The target is a tail assembly chaperone from an unclassified member of the Caudoviricetes, the tailed phages, and the sequence used here may be one domain of it: MSLYKNFGTNAELESKGIELEYGLNDDGSVIKFTIARSAKSNKKYQKAMETTFKPYRRQMQLNTMPEETASRLMLEVFVTTILKGWENVQDEAGNDLAFNKDNAMKLLTDLPELFDDLQEKAGNVANFRDETLEEDAKN
The binder is a 64-residue minibinder, and its starting sequence is: SEEEEEEVAQRIKTLRIPIAQLREFLAESDDADDLVDLIAPLLIYFQRQLAEREEELARVRARQ

Predicted complex (target, then binder):
């Protein structure tokens, strides 16, 4: 019993996503991102990786794919399959930024360290474990 | 220059993330998985990019 509780993952959290807090805007609103897990178990992520990178197989083998192309394709897969939503994300002027593909691509291209952090969290299985196991241990 | 060193170091940091993710994907896969033939070359590609950036960083630092 305990092995599956302690080391298993919650399939709903992996697919529907977890909510991450990234601090406060100047107006006090909380910046939030919702992400799914970037793992083999994520079928949407798997299909997007295949569809996106398959045309570039020869370029990868010959080491002729530009690094900028590879980075953009990884970001596109992330934005379309891992990033599920956000709240209170603002542009440079402080206006609310609607959650859509174009805005997400631009934001994470402009803020590569933010993209790196989101990617790391999406790949970390610990973030997708059942909080109930942690709560029981505290009691 | 300090700007050049910081730029190369940032590219190295960024490259390590997809490498770690693709390694984990392959570790969860077996030889019969359809995606292994795509993911393995992609991992090798990123590993080559990382090695080239690490050599570049060493050259930039040696010029300092």
């Amino acid at each position: 019993m305990s092995l599956y509780k302690n080391f298993g993952t919650n399939a709903e959290l992996e697919s529907k996503g977890i909510e991450l807090e990234y601090g406060l805007n100047d107006d006090g609103s909380v910046i939030k991102f919702t992400i799914a897990r970037s793992a083999k178990s994520n079928k949407k992520y798997q299909k997007a990786m295949e569809t996106t990178f398959k045309p570039y197989r020869r370029q990868m083998q010959l080491n002729t794919m530009p690094e900028e192309t590879a980075s953009r394709l990884m970001l596109e897969v992330f934005v379309t399959t891992i990033l599920k939503g956000w709240e209170n994300v603002q542009d440079e002027a402080g206006n609310d930024l609607a959650f859509n593909k174009d805005n997400a691509m631009k934001l994470l291209t402009d803020l590569p360290e933010l993209f790196d952090d989101l990617q790391e969290k999406a790949g970390n299985v610990a973030n997708f474990r059942d909080e109930t196991l942690e709560e029981d241990a505290k009691n | 220059s300090e700007e050049e060193e910081e730029e190369v170091a940032q590219r190295i940091k960024t490259l390590r993330i997809p490498i770690a993710q693709l390694r984990e994907f392959l570790a969860e896969s077996d030889d019969a998985d359809d995606l292994v033939d795509l993911i393995a070359p992609l991992l090798i590609y990123f590993q080559r990019q990382l090695a080239e950036r690490e050599e570049e960083l060493a050259r930039v630092r040696a010029r300092q």

The binding site on the target is mostly helical. Its greasy part is built from M49, F53, M60, M65, A70 and M74. Charged residues surround this: acidic E50, E67, E113, D116 and E120, and basic R37, K40, K54 and R57. The loop residues N63, M65 and P66 add polar groups and exposed backbone.

The binder met this surface with two helices. On helix 1, R11 formed a salt bridge with target E67, T14 hydrogen-bonded to D116, I17 lay against D116, Q119 and E120, and Q21 hydrogen-bonded to the backbone of Q119. F25 covered K40 and Q46, while E28 paired with R37. On helix 2, L35, L38, I39 and L42 ran along the greasy strip from Q46 to M60. Y45 sat among M60, M65 and A70, and its side chain also hydrogen-bonded to the backbone of M65, P66 and E67. F46 covered A70 and M74, and R53 paired with E67.

Structures and binding outcomes alike were computed from modeled complexes of the two proteins; nothing was measured. Each variant below is compared with the reference, meaning the best design up to that point, which at first was the starting binder.

The first variant carried R11Y and L42W, and its predicted binding was strongly impaired, so the reference stayed as it was. In the reference, binder R11 paired with target E67 and L42 sat against F53 and M60. Neither new side chain could be placed reliably in the model. Y11 could not have kept the salt bridge, since tyrosine lacks arginine's positive charge, but the two changes came together and their effects cannot be separated.

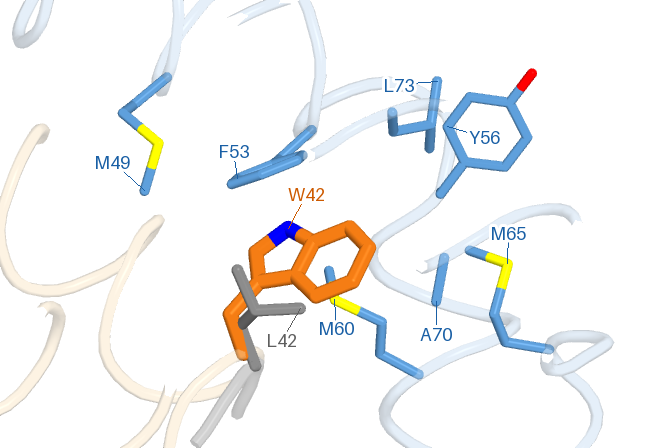
L42W in close-up, with the old side chain in gray, the new one in orange and target residues including F53 and M60 in blue. Here and below, any dashes link polar atoms that lie close in one sampled model; the text goes by what most predictions agree on, which may be fewer bonds.

The next variant combined L35N with L42W. Relative to the reference it was predicted to be impaired in binding, and it was set aside. Binder L35 had rested on target Q46 and E50; N35 kept only slight contact there. W42 still covered F53 and M60, and F25 gained contact with M49. A likely contributor is the loss of greasy surface at position 35, where asparagine is smaller and polar, though the tryptophan may have played a part too.

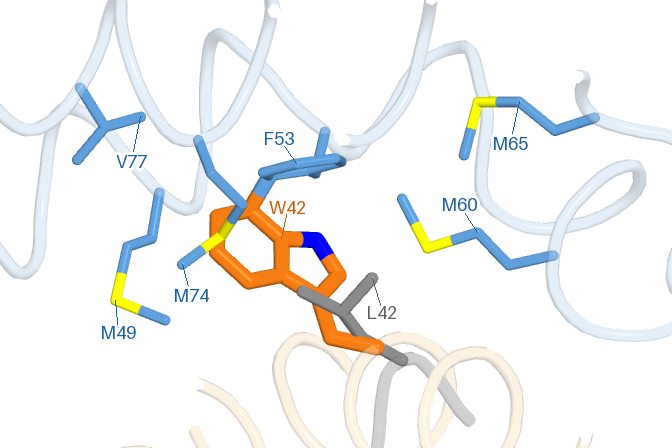
L42W in close-up, shown against target residues including M49, F53 and M60.

A variant with E24D and S29K followed, and its predicted affinity for the target was similar to the reference's, which was kept. Both positions had been marginal: E24 only brushed target G123, and S29 only brushed K40. After the changes neither made a lasting contact. Elsewhere, F25 reached A39, and the backbone of E28 hydrogen-bonded to K40. With so little at stake at either position, a neutral result is unsurprising.

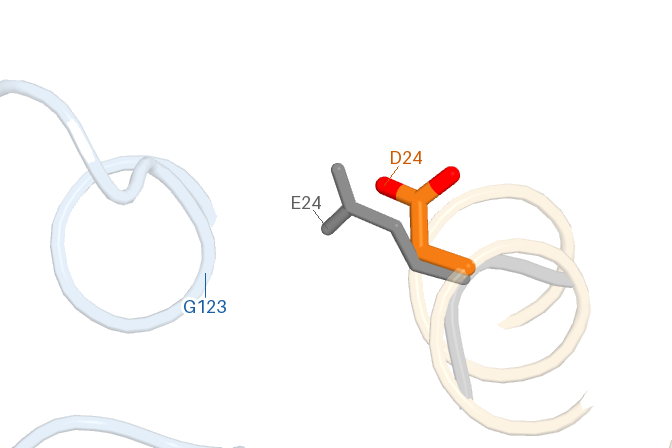
E24D in close-up, beside target residue G123.

L35D and Y45H were then made together. The expected consequence for binding was a large impairment, and the reference did not change. D35 replaced a greasy contact with a negative charge close to target E50, which is also negative. H45 kept its contact with M65 but lost those with M60 and A70, along with the hydrogen bonds to the backbone of M65, P66 and E67. Like charges repel, so D35 probably hurt, but this pair cannot show how the damage was divided.

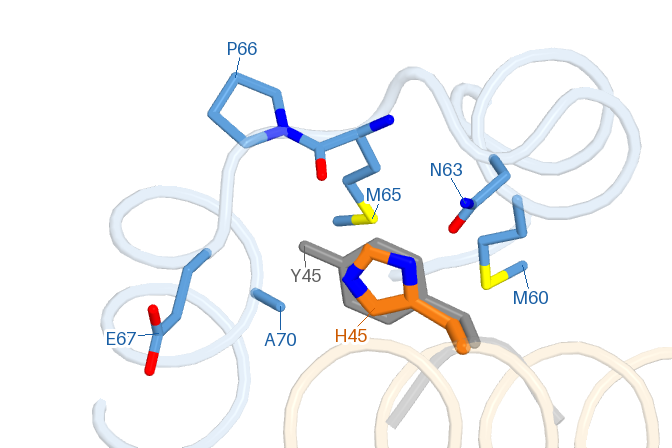
Y45H in close-up, among target residues M60, M65, P66, E67 and A70.

Y45H returned in the next variant, this time with L15M. Compared with the reference, this binder was again predicted to be far weaker, and it was not carried forward. M15 gained contact with target E67, where L15 had only grazed it. H45 showed the same losses as before, keeping M65 alone. That both variants with histidine at 45 fell so far suggests that the tyrosine's broader contacts matter, although each had a second change.

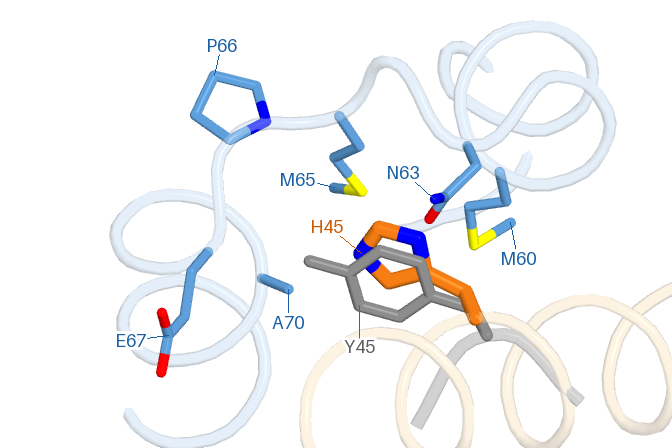
Y45H in close-up, with target residues M60, M65, P66, E67 and A70 around it.

Q21N and E24D came next as a pair. Predicted target affinity was higher than the reference's, so this variant became the new reference. N21 preserved the hydrogen bond from the side chain to the backbone of target Q119, using the same amide group on a shorter chain. D24 still only grazed G123. Nearby, F25 added contact with A39, and D30 formed a salt bridge with K40. These gains may have helped, but the model does not show which change produced them. E24D had been neutral alongside S29K, which hints at a role for Q21N without proving it.

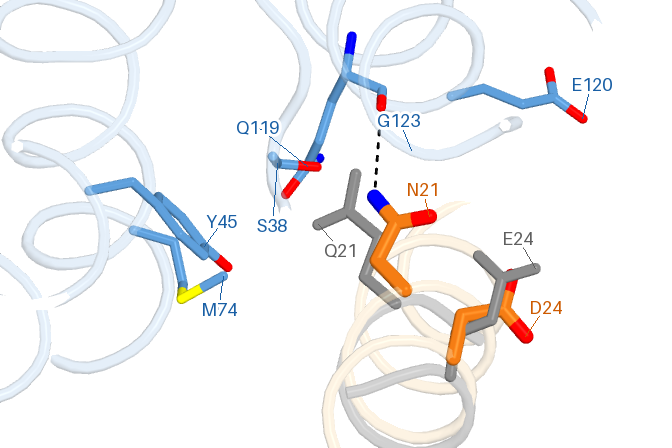
Q21N and E24D in close-up, near target residues Q119 and G123.

On this new reference, T14P and I39K were tried together. The effect on binding was predicted to be a severe impairment, and the reference was retained. T14 had hydrogen-bonded to target D116 and rested against it; P14 barely met it. I39 had covered M49, whereas K39 gave up that contact for a hydrogen bond to Q46. A charged lysine is a poor substitute for a greasy side chain over methionine, and proline can disturb a helix, so either change could have contributed.

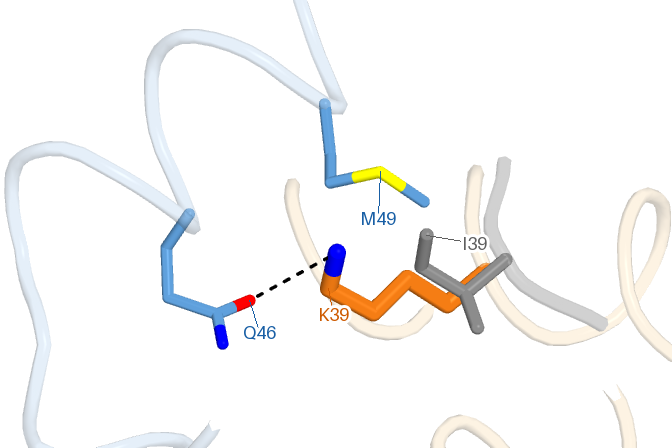
I39K in close-up, with target residues Q46 and M49.

Y45S was tested alone. In relation to the reference, the binder was predicted to be impaired in binding, and the change was dropped. S45 made no lasting contact with the target, so the packing against M60, M65 and A70 and the hydrogen bonds to the M65, P66 and E67 backbone all disappeared. Other contacts shifted as well, including loss of the D30 salt bridge with K40. Since this was the only change, the drop can be assigned to position 45: serine is probably too small to fill the tyrosine's place.

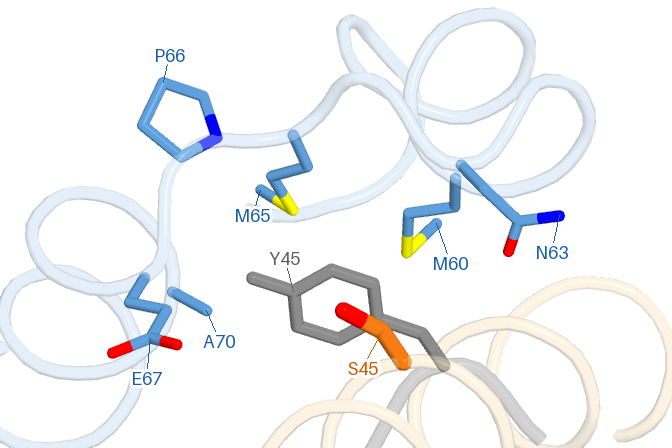
Y45S in close-up, showing target residues M60, M65, P66, E67 and A70.

P41I was also made alone. Its predicted affinity for the target was higher than the reference's, and it was carried forward as the new reference. P41 had only skimmed target R57, M60 and Q61, while I41 lay firmly against all three. L15 and Q49 also gained contact with E67, though a hydrogen bond from the backbone of D37 to R57 was lost. The larger greasy side chain probably buried more surface beside M60.

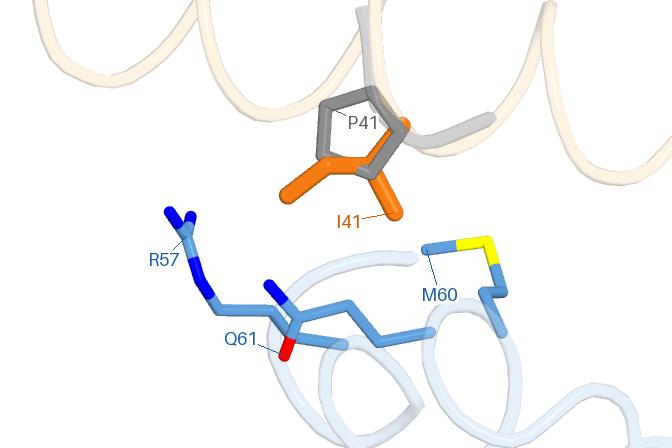
P41I in close-up, against target residues R57, M60 and Q61.

F46L and R53T were then combined. No net effect on binding was predicted, and the reference stood. L46 kept target M74 but lost A70, and T53 gave up the salt bridge with E67. R11 and L15 also lost contact with E67, while P18 gained contact with M74. Leucine is still greasy, which may be why this spot tolerated it; the contacts lost around E67 appear to have cost little here.

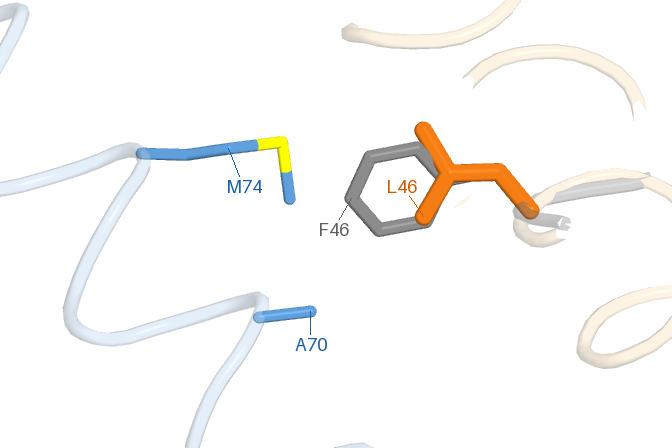
F46L in close-up, with target residues A70 and M74.

The variant with E3Q and K13R was, next to the reference, unchanged in predicted binding, and the reference was kept. Neither residue had a lasting contact with the target before or after. K13R also preserved the positive charge, so there was little reason to expect a shift.

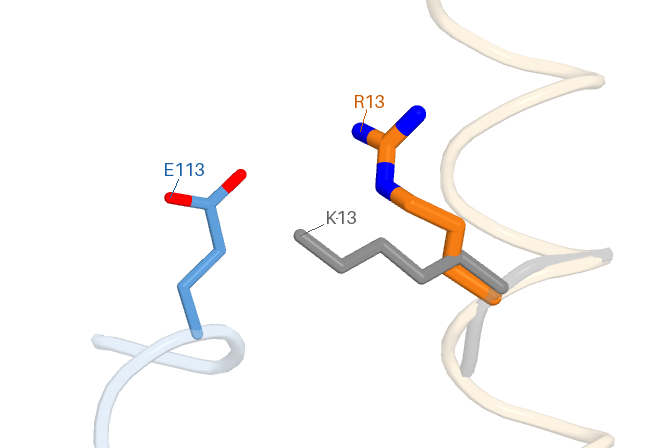
K13R in close-up, with target residue E113 nearby.

R48G removed a whole side chain. Predicted affinity was nonetheless similar to the reference's, which remained in place. R48 had hydrogen-bonded to the backbone of target Q61 and covered N63; G48 did neither. R11 also lost its contacts with E67 and S71. The contacts alone would suggest a penalty, and they do not explain why none was predicted.

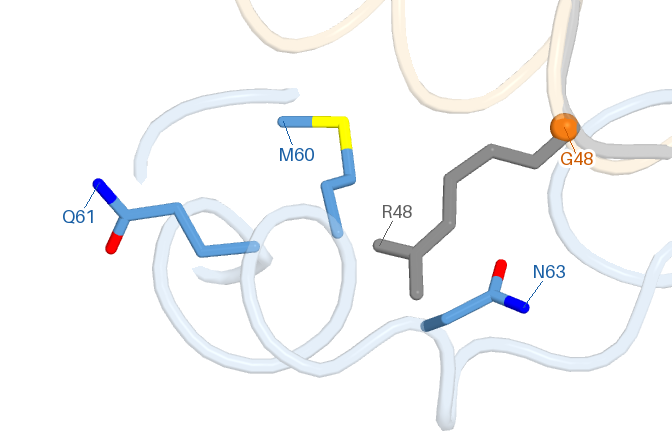
R48G in close-up, beside target residues M60, Q61 and N63.

N21Y tested position 21 alone. The predicted consequence was a large impairment of binding, and the reference was unchanged. Y21 kept the hydrogen bond to the backbone of target Q119 and even gained contact with S38, Q119 and G123. The listed contacts therefore do not account for the fall; the tyrosine's much greater bulk may strain a closely fitted spot.

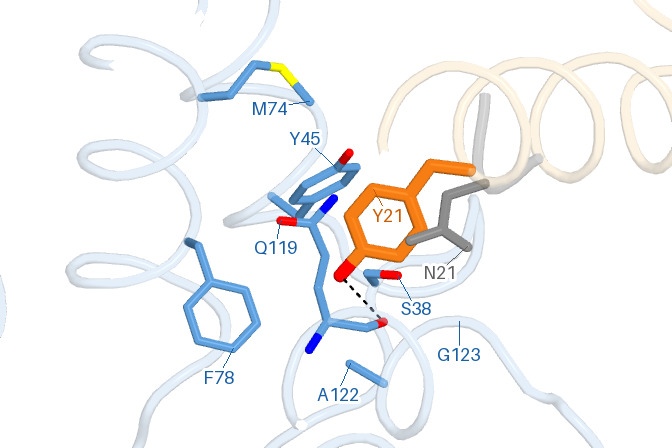
N21Y in close-up, among target residues S38, Q119 and G123.

With T14D and R48K, the binder was predicted to bind about as well as the reference, and neither change was adopted. D14 placed a negative charge close to target D116, in place of threonine's hydrogen bond. K48 still covered N63 but lost the hydrogen bond to the Q61 backbone. Repulsion at D116 would be expected to hurt, yet no net cost appeared, and the contacts do not say why.

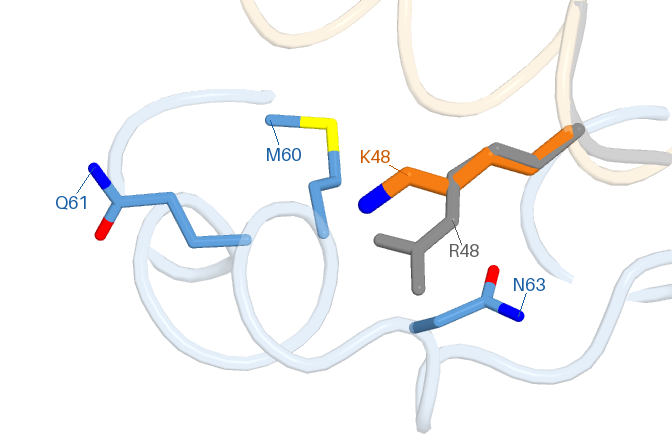
R48K in close-up, near target residues M60, Q61 and N63.

I41V trimmed the side chain at position 41. Predicted target affinity was similar to the reference's, so I41 was kept. V41 still covered target M60 and Q61 but no longer R57. Both side chains are greasy and branched, which probably explains the small difference.

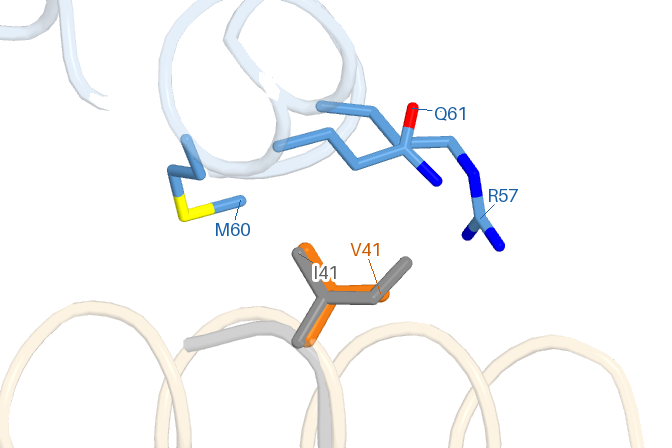
I41V in close-up, with target residues R57, M60 and Q61.

Finally, I39L and R53Q were made together. No net effect on binding was predicted, and the reference was not replaced. L39 held the same contact with target M49, as expected from a greasy side chain of equal size. Q53 lost the salt bridge with E67, and R11 lost its contacts with E67 and S71, again without an evident penalty.

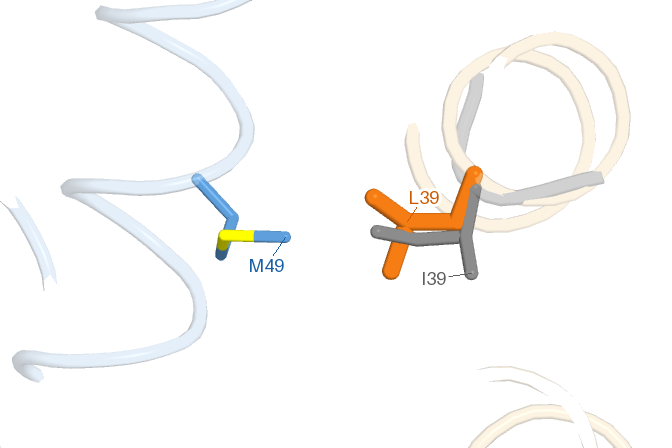
I39L in close-up, against target residue M49.

The best design overall carries Q21N, E24D and P41I, and is predicted to bind far better than the starting binder: SEEEEEEVAQRIKTLRIPIANLRDFLAESDDADDLVDLIAILLIYFQRQLAEREEELARVRARQ

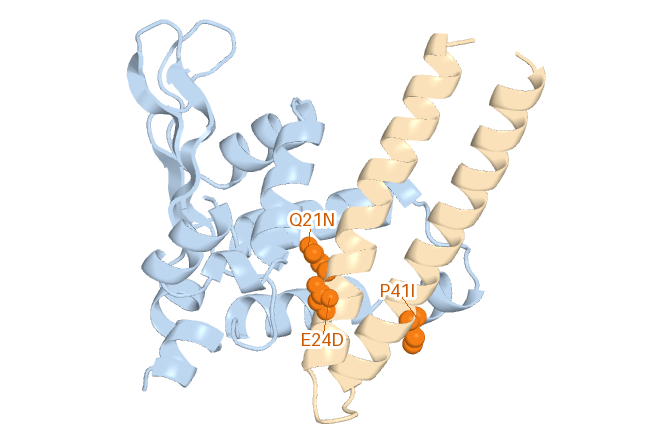
The whole final complex, with the target in pale blue, the binder in pale orange, and the changed side chains Q21N, E24D and P41I as orange spheres.

For this target, the predictions favor a greasy face on helix 2. Position 45 has the clearest demand: a tyrosine that fills the space among target M60, M65 and A70 while hydrogen-bonding to the nearby loop backbone. Serine alone weakened predicted binding, and histidine did badly in both pairs that included it. Position 41 favors a branched greasy side chain over M60 and Q61, with isoleucine and valine about equal and proline poorer. Position 39 accepts isoleucine or leucine over M49; lysine there is best avoided, though it was tried only alongside T14P. Position 35 appears to want leucine near Q46 and E50, since asparagine and aspartate both appeared in weakened variants, each with a second change. Leucine is also the safer choice at 42, with the same caution about tryptophan.

On helix 1, position 21 suits a compact amide that reaches the Q119 backbone; tyrosine is too costly there in the predictions. The polar rim is more forgiving. Changes at R48 and R53 were tolerated, so their contacts with Q61, N63 and E67 look helpful at most, not essential. The general lesson is to protect the greasy core first, fill gaps beside it with side chains that fit, and not to assume that more contacts mean better binding.